Researcher: The target is a HicB family antitoxin from a type II toxin-antitoxin system of Lactiplantibacillus.

Target sequence: MKHDLAIYPAIFEPTDGLIMVSFPDVPAVHTFGDNDVEATLMATDALALALYGESRPKPSAVADVQLKANQYLVMITVDMDEARRKITRPTVRKNVTIPADLEILARKQGLNFSEVLTKALRTQLHA

Starting nanobody, numbered sequentially: QVQLQESGGGLVQAGGSLRLSCAASGTLSSKNSMGWYRQAPGKQREWVAGIKSDGKSAYADFVKGRFTISRDNAKNTVFLQMNSLKPEDTAVYYCNRMGSLDGLEYVPWGKGTQVTVSS

The predicted pose of the binder on its target:
């Protein structure tokens, strides 16, 4: 089964305790992480969000990407089918009853009930 | 649903200053790396500056120390102090998150705030 993959070169640049990430072909996409693994995960997510619902630029060939001495190239792959499923995941409205003392405390702290419930469900369901 | 509201733009003479604000609903700003972007007519939206949740920040080369990004996590708000403004800084300015480690969540772009720098 074929997947809709978007693959673009990213420029990684260590500076001031961060790894900066930019995309020559998608100039709106910038992010950073504390190390290569975090920077790669942030780049994958940021690229997916930027490409969602947009026409895609042609990726540069690796040989055409100009790198400074402190930079290195990382190829970032996004499964756009998976990204679309995650971004457009439908929500449903559910009525729930919670203890009044918890409702008061949660409102005082400014908690978002939908966010809290969703996170708890994901944890319980390993999803 | 998450909402973003940009404010603080206006008309200013070259050399002037403006301070932009980005109010985010929920905990979006306090939990994520946040960025400022700008879009001039007929151009692509481009990244201007970003700030991590721990306060580390980064800037596009074209700001050259003229802009400072900051955040107030208690208010879920991000700021962009813009000094020494130039006519080429004229654009609509937007905020949004710069990706997430916790999974994909689409955050719609706000209306932005217009910055116009006259010569």
């Amino acid at each position: 089964m074929k997947h809709d993959l978007a693959i673009y070169p990213a420029i990684f640049e260590p500076t001031d305790g961060l790894i900066m990430v930019s995309f020559p072909d998608v100039p709106a996409v910038h992010t950073f992480g504390d190390n290569d693994v975090e920077a790669t995960l942030m780049a994958t997510d940021a690229l997916a969000l930027a490409l969602y619902g947009e026409s895609r630029p042609k990726p540069s060939a690796v040989a055409d990407v100009q790198l400074k001495a402190n930079q290195y190239l990382v190829m970032i792959t996004v499964d756009m089918d998976e990204a679309r499923r995650k971004i457009t995941r439908p929500t449903v409205r559910k009525n729930v009853t919670i203890p009044a003392d918890l409702e008061i405390l949660a409102r005082k702290q400014g908690l978002n009930f939908s966010e809290v419930l969703t996170k708890a469900l994901r944890t319980q369901l390993h999803a | 649903q998450v909402q973003l509201q940009e404010s603080g733009g206006g008309l200013v003479q070259a050399g002037g200053s403006l301070r932009l604000s980005c109010a985010a609903s929920g905990t979006l700003s306090s939990k994520n790396s946040m960025g400022w972007y700008r879009q001039a007519p007929g151009k692509q939206r481009e990244w201007v500056a970003g700030i991590k949740s721990d306060g580390k920040s980064a800037y596009a080369d074209f700001v050259k120390g003229r802009f400072t990004i900051s955040r107030d996590n208690a208010k879920n708000t991000v700021f962009l102090q813009m000094n020494s403004l130039k006519p080429e800084d004229t654009a609509v300015y937007y905020c949004n998150r710069m990706g997430s480690l916790d999974g994909l969540e689409y955050v719609p772009w706000g209306k932005g705030t217009q910055v116009t720098v006259s010569s």

All structures and binding effects here are computed, not measured.

The first round is Leu101Val, in the nanobody's CDR3, where leucine lies against target Glu38, Leu41 and Met42. What happens?

Modeller: Predicted binding is about the same, so the starting design remains the reference. The shorter valine keeps only target Leu41, suggesting that the other two contacts contribute little.

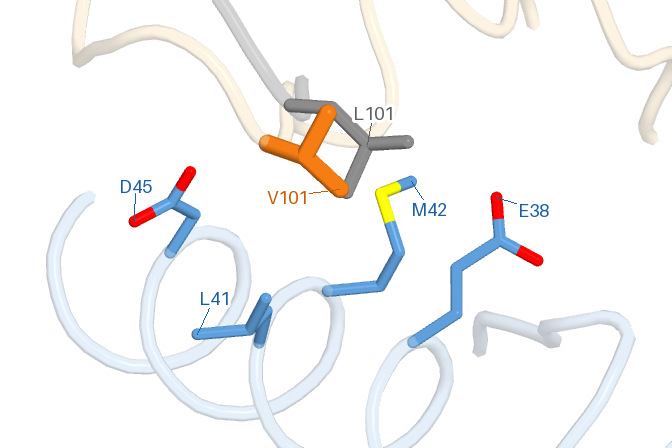
Leu101Val near target Glu38, Leu41, Met42 and Asp45, with the old side chain gray, the new orange and target residues blue. In every panel, a dashed line is a polar contact in that particular model; the discussion ignores those that don't recur across predictions.

Researcher: What about Lys52Asn, Ser100Arg and Leu104Tyr together? In CDR2, Lys52 touches target Leu18 and Phe32 and salt-bridges Asp34 and Glu38. In CDR3, Ser100's backbone hydrogen-bonds to target Asp45, and Leu104 contacts Asp45, Ala48, Ala83, Lys86 and Ile87.

Modeller: The variant ranks about level and is not kept. The nanobody repositions, with Asn52 hydrogen-bonding to target Asp34, Arg100 salt-bridging target Asp45, and Tyr104 lacking a stable partner. New interactions may offset lost ones.

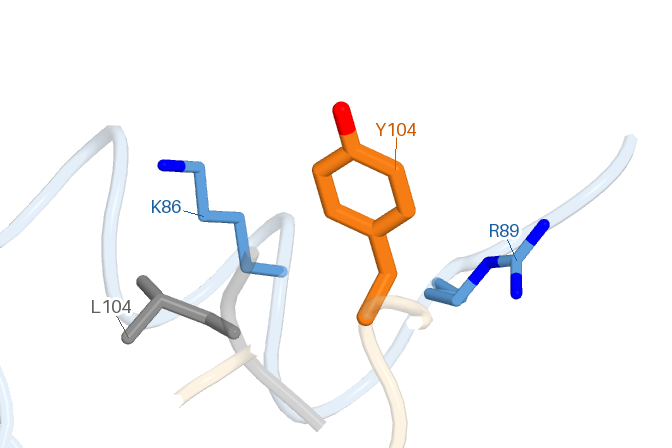
Leu104Tyr near target Lys86 and Arg89, with the old binder overlaid on the new pose.

Researcher: And Gly50Asn in CDR2, where glycine just grazes target Phe32?

Modeller: It ranks worse. Asparagine contacts target Phe32 and hydrogen-bonds to the His30 backbone, but binder Met98 loses its backbone bond to target Thr31. The added side chain may crowd this strand.

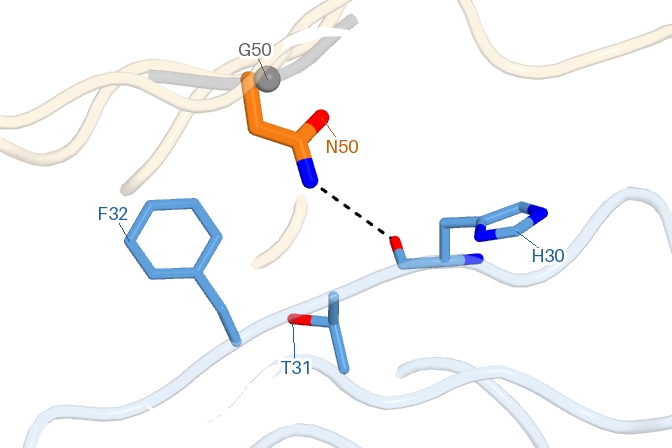
Gly50Asn near target His30, Thr31 and Phe32.

Researcher: Next come Met98Pro, Leu101Trp and Leu104Asp, all in CDR3. Met98 lies along target His30, Thr31 and Phe32, while both leucines meet target helices.

Modeller: That is a poorer predicted binder, differently docked. Pro98 makes a backbone bond with target Ala46, Trp101 only brushes target Asp45, and Asp104 makes a backbone bond to target Arg89. Lost nonpolar packing is a plausible cause, though no mutation is isolated.

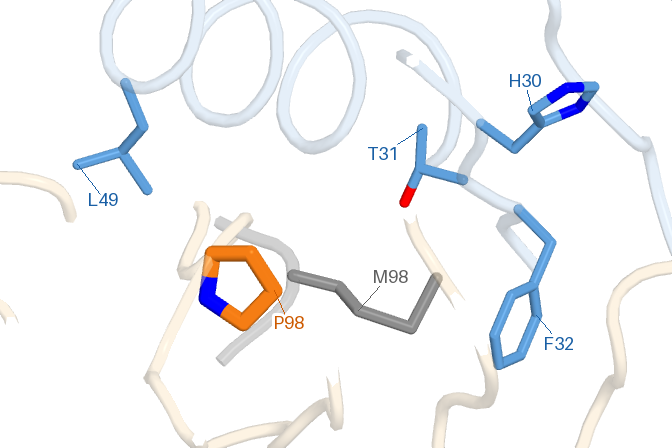
Met98Pro near target His30, Thr31, Phe32 and Leu49.

Researcher: How about Gly50Asp with Leu104Val, changing the glycine beside target Phe32 and the leucine reaching Lys86 and Ile87?

Modeller: Predicted binding is weaker. In an altered pose, Asp50 hydrogen-bonds to target His30, while Val104 finds no lasting contact. As with Asn50, binder Met98 loses its bond to target Thr31, so crowding may again contribute.

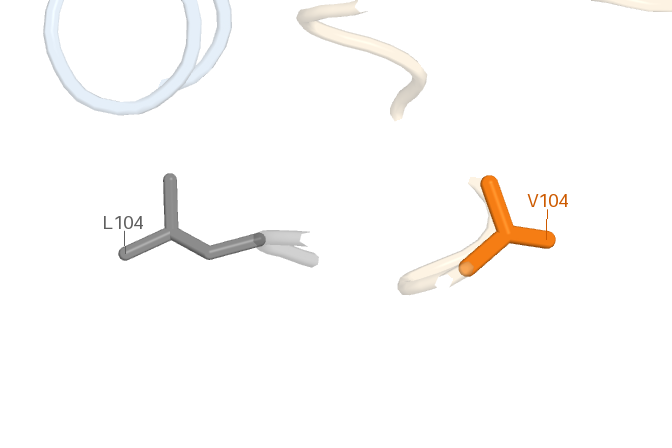
Leu104Val, with the old binder overlaid on the new pose and no target residue close enough to draw.

Researcher: Now Ile51Pro, Ser100Pro and Leu101Val? Ile51 in CDR2 skims target Phe32, Ser100 bonds to target Asp45, and Leu101 meets target Glu38, Leu41 and Met42.

Modeller: This is a predicted gain, and all three carry forward in a new reference. The nanobody resettles, with Pro100 against target Met42, Asp45 and Ala46. Pro51 remains marginal and Val101 has no consistent partner. Framework Tyr37 now reaches target Ala28, and framework Gln44 reaches target Asp25 and Pro27. Prolines restrict the backbone and may favor this arrangement, but the credit belongs to the set.

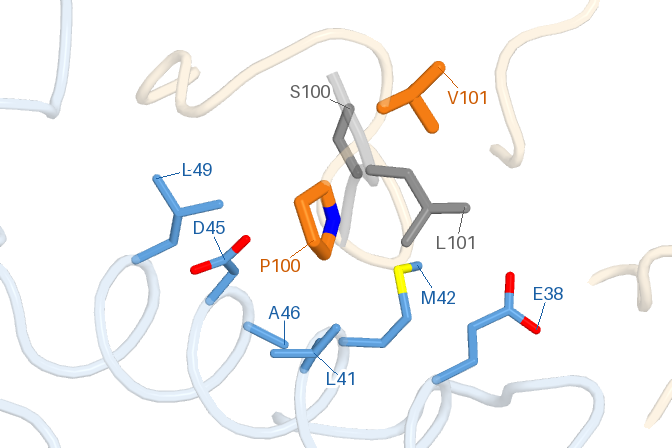
Ser100Pro and Leu101Val near target Glu38, Leu41, Met42, Asp45, Ala46 and Leu49.

Researcher: What of Met98Ser with Glu105Arg in CDR3? Met98 now touches target His30 and Phe32, and Glu105 grazes target Leu49 and Thr88.

Modeller: The pair ranks better and joins the reference. Neither new side chain makes much contact, but binder Gly99 gains a backbone-to-backbone hydrogen bond with target His30, and binder Val101 reaches target Asp45. A smaller residue at 98 may let the loop approach, and arginine may suit the acidic surroundings.

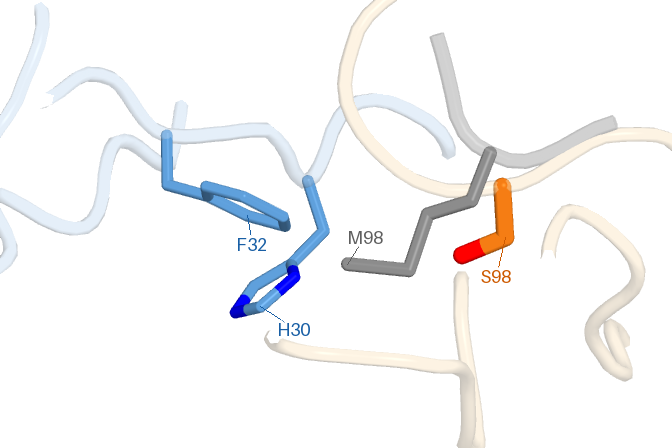
Met98Ser near target His30 and Phe32.

Researcher: And Tyr106Asp, where the CDR3 tyrosine rests against target Tyr52 and Ile87?

Modeller: The predicted loss is large, with no reliable placement on the target. A short, charged side chain probably cannot replace an aromatic ring against those largely nonpolar neighbors.

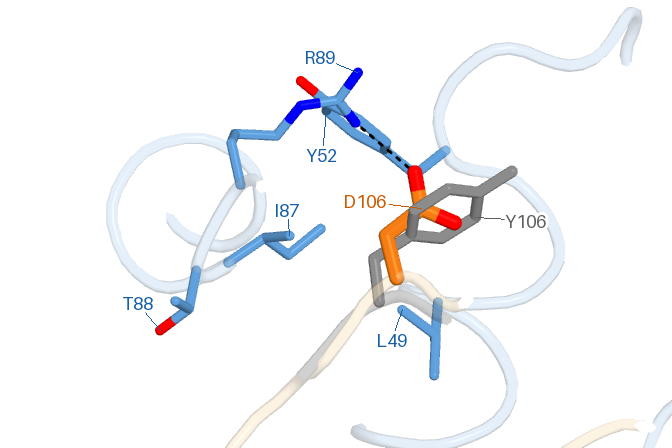
Tyr106Asp near target Leu49, Tyr52, Ile87, Thr88 and Arg89.

Researcher: Then Ser98Met with Val101Pro? Ser98 brushes target His30, and Val101 contacts target Asp45 and Leu49.

Modeller: This ranks worse. The nanobody moves, both new residues make only glancing contact, and binder Gly99 loses its bond to target His30. Either methionine's bulk or proline's rigidity could be displacing the loop.

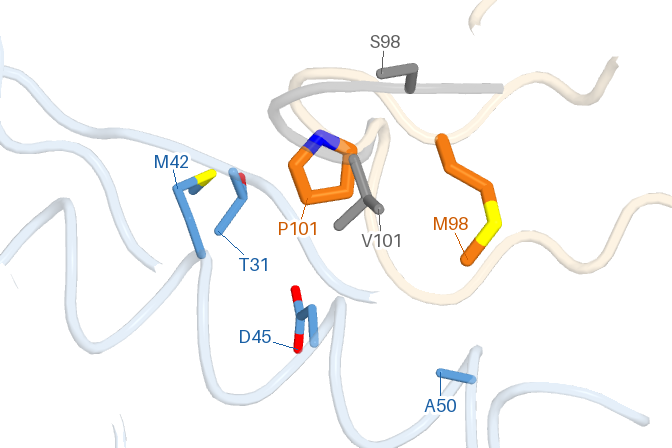
Val101Pro and Ser98Met near target Thr31, Met42, Asp45 and Ala50, with the old binder overlaid on the new pose.

Researcher: What about Pro51Asp with Leu104Tyr? Pro51 skims target Phe32, and Leu104 sits against target Asp45, Leu49, Lys86 and Ile87.

Modeller: Predicted binding is much weaker. Asp51 stays marginal, Tyr104 ends up by target Pro90, and framework contacts with target Asp25, Pro27 and Ala28 disappear. Tyr104 appeared in an earlier neutral combination, so the cause may be losing Pro51, or a poor fit of tyrosine in this particular pose.

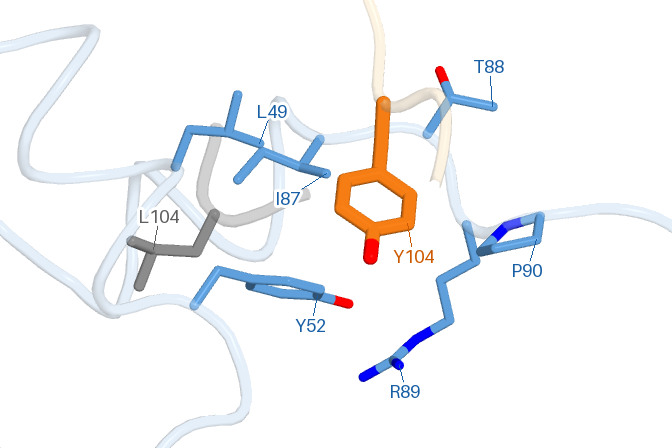
Leu104Tyr near target Leu49, Tyr52 and Ile87 through Pro90, with the old binder overlaid on the new pose.

Researcher: Next are Ser53Asn, Leu104Asn and Tyr106Phe. Ser53 in CDR2 grazes target Leu18 and Phe32, while Leu104 and Tyr106 both touch target Ile87.

Modeller: That is a far poorer predicted binder. Asn53 changes little, but Asn104 relocates to target Val29, His30 and Ala46, and Phe106 only brushes target Ala28. Leaving the nonpolar patch around target Ile87 probably hurts, though the mutations cannot be separated.

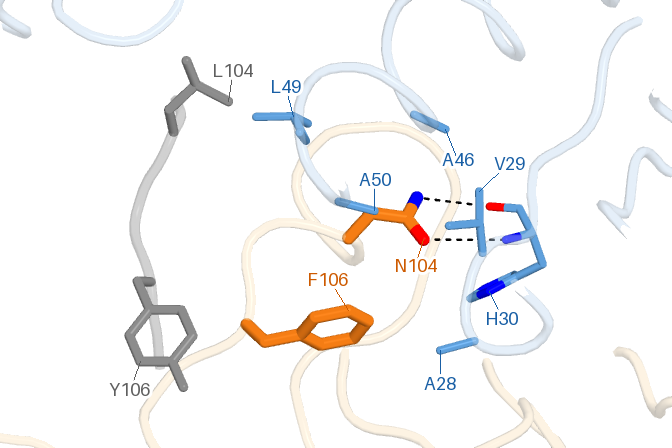
Leu104Asn and Tyr106Phe near target Ala28, Val29, His30, Ala46, Leu49 and Ala50, with the old binder overlaid on the new pose.

Researcher: And Leu104His alone, replacing the leucine against target Asp45, Leu49, Lys86 and Ile87?

Modeller: It ranks far worse. Histidine finds no stable contact, the docking changes, and binder Gly99 loses its bond to target His30. A flat, polar ring seems a poor substitute for leucine between these helices, and this leucine likely helps position the whole loop.

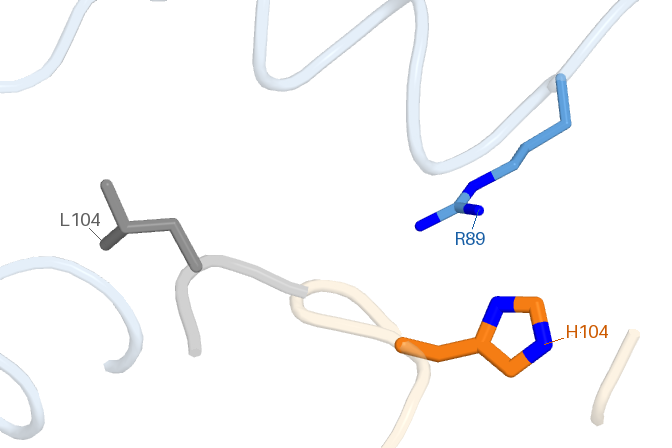
Leu104His near target Arg89, with the old binder overlaid on the new pose.

Researcher: What about Pro51Ile with Arg105Glu, both returning to starting residues? Pro51 only skims target Phe32, and Arg105 target Leu49.

Modeller: The result is a large predicted loss. Both replacements remain peripheral, yet the nanobody shifts. Binder Lys52 regains salt bridges to target Asp34 and Glu38, while framework contacts with target Asp25, Pro27 and Ala28 vanish. Pro51, Arg105 or both seem to support the pose indirectly.

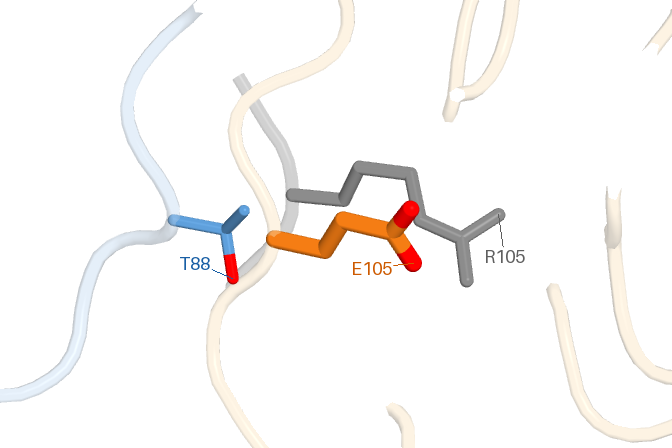
Arg105Glu near target Thr88.

Researcher: Now Pro100Ile with Tyr106Gln? Pro100 lies against target Phe32 and Met42, and Tyr106 against target Tyr52 and Ile87.

Modeller: It ranks far worse, and no dependable complex emerges. Losing the ring at 106 could suffice, as with aspartate, so the effect of Ile100 stays unknown.

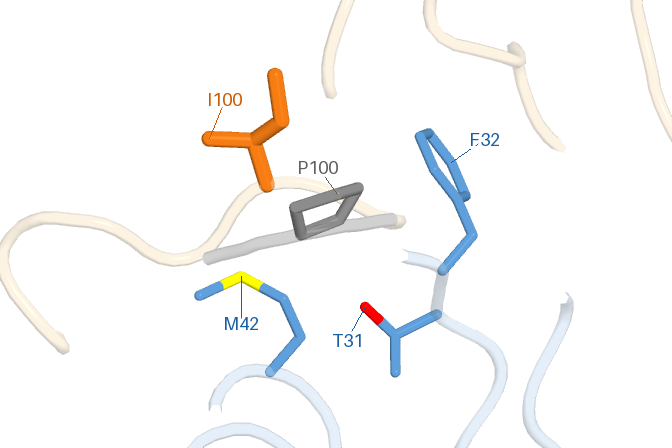
Pro100Ile near target Thr31, Phe32 and Met42, with the variant overlaid on the earlier design's pose.

Researcher: And Pro108Asp, at the end of CDR3, where proline has no consistent target contact?

Modeller: This is a much poorer predicted binder, with no trustworthy pose. Contacts do not explain it, but proline may hold the base of the loop in shape.

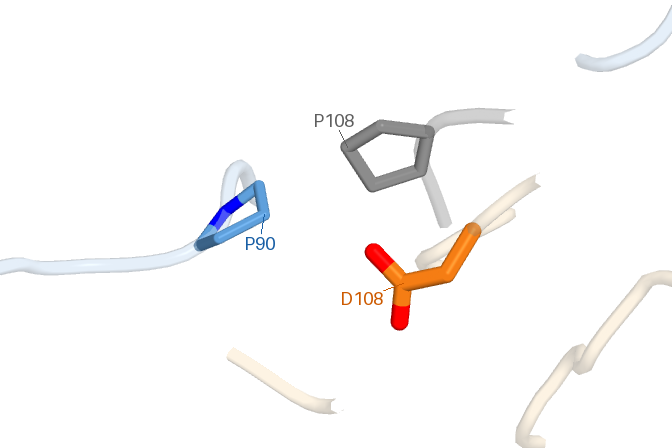
Pro108Asp near target Pro90, with the variant overlaid on the earlier design's pose.

Researcher: How about Gly99Gln, where the CDR3 glycine pairs backbones with target His30?

Modeller: Predicted binding is essentially unchanged, and the reference stays. Glutamine hydrogen-bonds to target Thr31 and the His30 backbone and contacts Phe32. Binder Val101 loses target Asp45 and Leu49, so the changes may cancel.

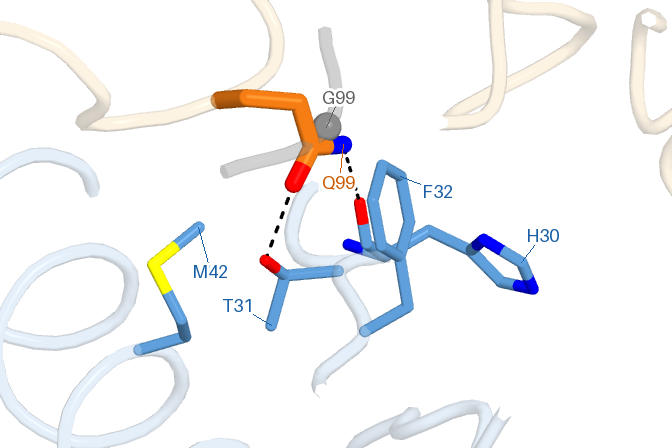
Gly99Gln near target His30, Thr31, Phe32 and Met42.

Researcher: And Val101Ala, trimming the side chain against target Asp45 and Leu49?

Modeller: It ranks about the same and is not adopted. Alanine only grazes the target helix, while binder Leu104 gains a backbone bond to target Thr88 and binder Tyr106 reaches target Arg89. Bulk at 101 appears dispensable.

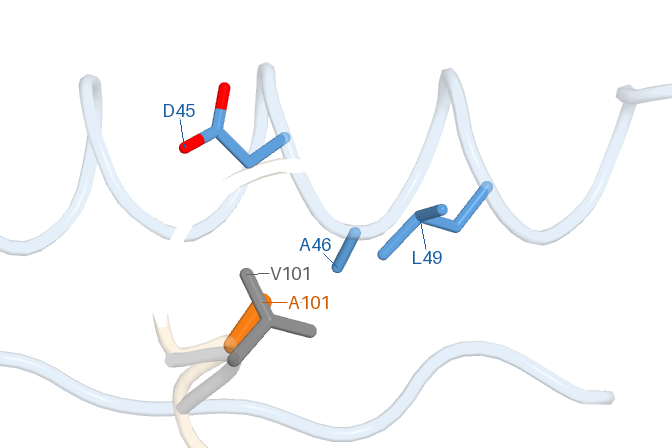
Val101Ala near target Asp45, Ala46 and Leu49.

Researcher: What about Asn32Asp in CDR1, where asparagine has no stable target partner?

Modeller: Predicted binding is stronger, making this the reference. Aspartate has no stable partner either, so contacts leave the gain unexplained.

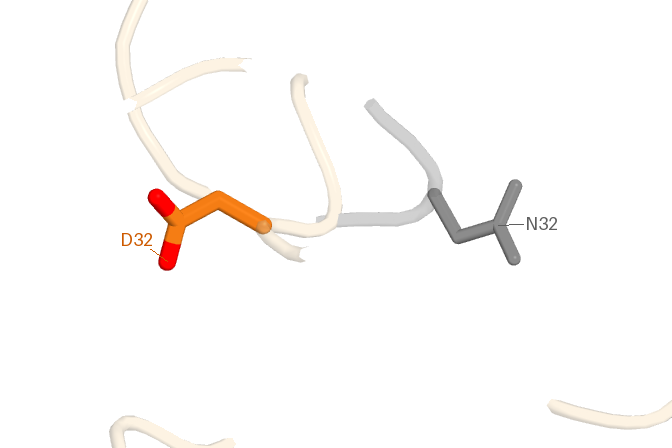
Asn32Asp, with the old binder overlaid on the new pose and no target residue close enough to draw.

Researcher: Which design is best overall?

Modeller: That last one, carrying Asn32Asp, Ile51Pro, Met98Ser, Ser100Pro, Leu101Val and Glu105Arg. It ranks far better than the start, with a confidently predicted interface.

Final sequence: QVQLQESGGGLVQAGGSLRLSCAASGTLSSKDSMGWYRQAPGKQREWVAGPKSDGKSAYADFVKGRFTISRDNAKNTVFLQMNSLKPEDTAVYYCNRSGPVDGLRYVPWGKGTQVTVSS

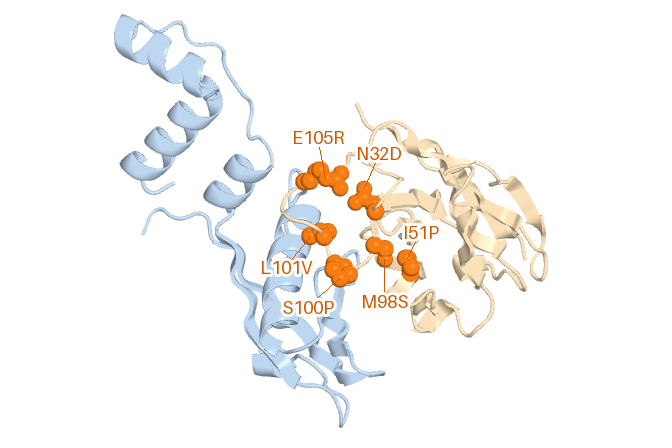
The whole final complex, with the target pale blue, the binder pale orange and side chains differing from the start as orange spheres.

Researcher: So what does this target want from a binder?

Modeller: The predictions favor a CDR3 that lays nonpolar side chains against the target's helices: leucine at 104 against Asp45, Leu49, Ala83 and Lys86, and tyrosine at 106 against Leu49 and Tyr52. Binder Pro100 meets target Phe32 and Met42, and binder Gly99 bonds to the target His30 backbone. Glutamine is tolerated at 99, and either valine or alanine serves at 101.

The framework supplies another surface. Its Tyr37 and Gln44 through Trp47 cover the target loop around Asp25, Pro27 and Ala28. Salt bridges join binder Arg45, Lys52 and Asp61 to target Glu54, Asp16 and Lys68, respectively.

The predictions also favor Asp32 and Pro108 in the binder despite their lack of steady contact, along with Pro51, Ser98 and Arg105, whose support comes only from combined mutations. They argue against polar replacements at 104 or 106, an acid at 108, and filling the space at Gly50, even when doing so adds a hydrogen bond.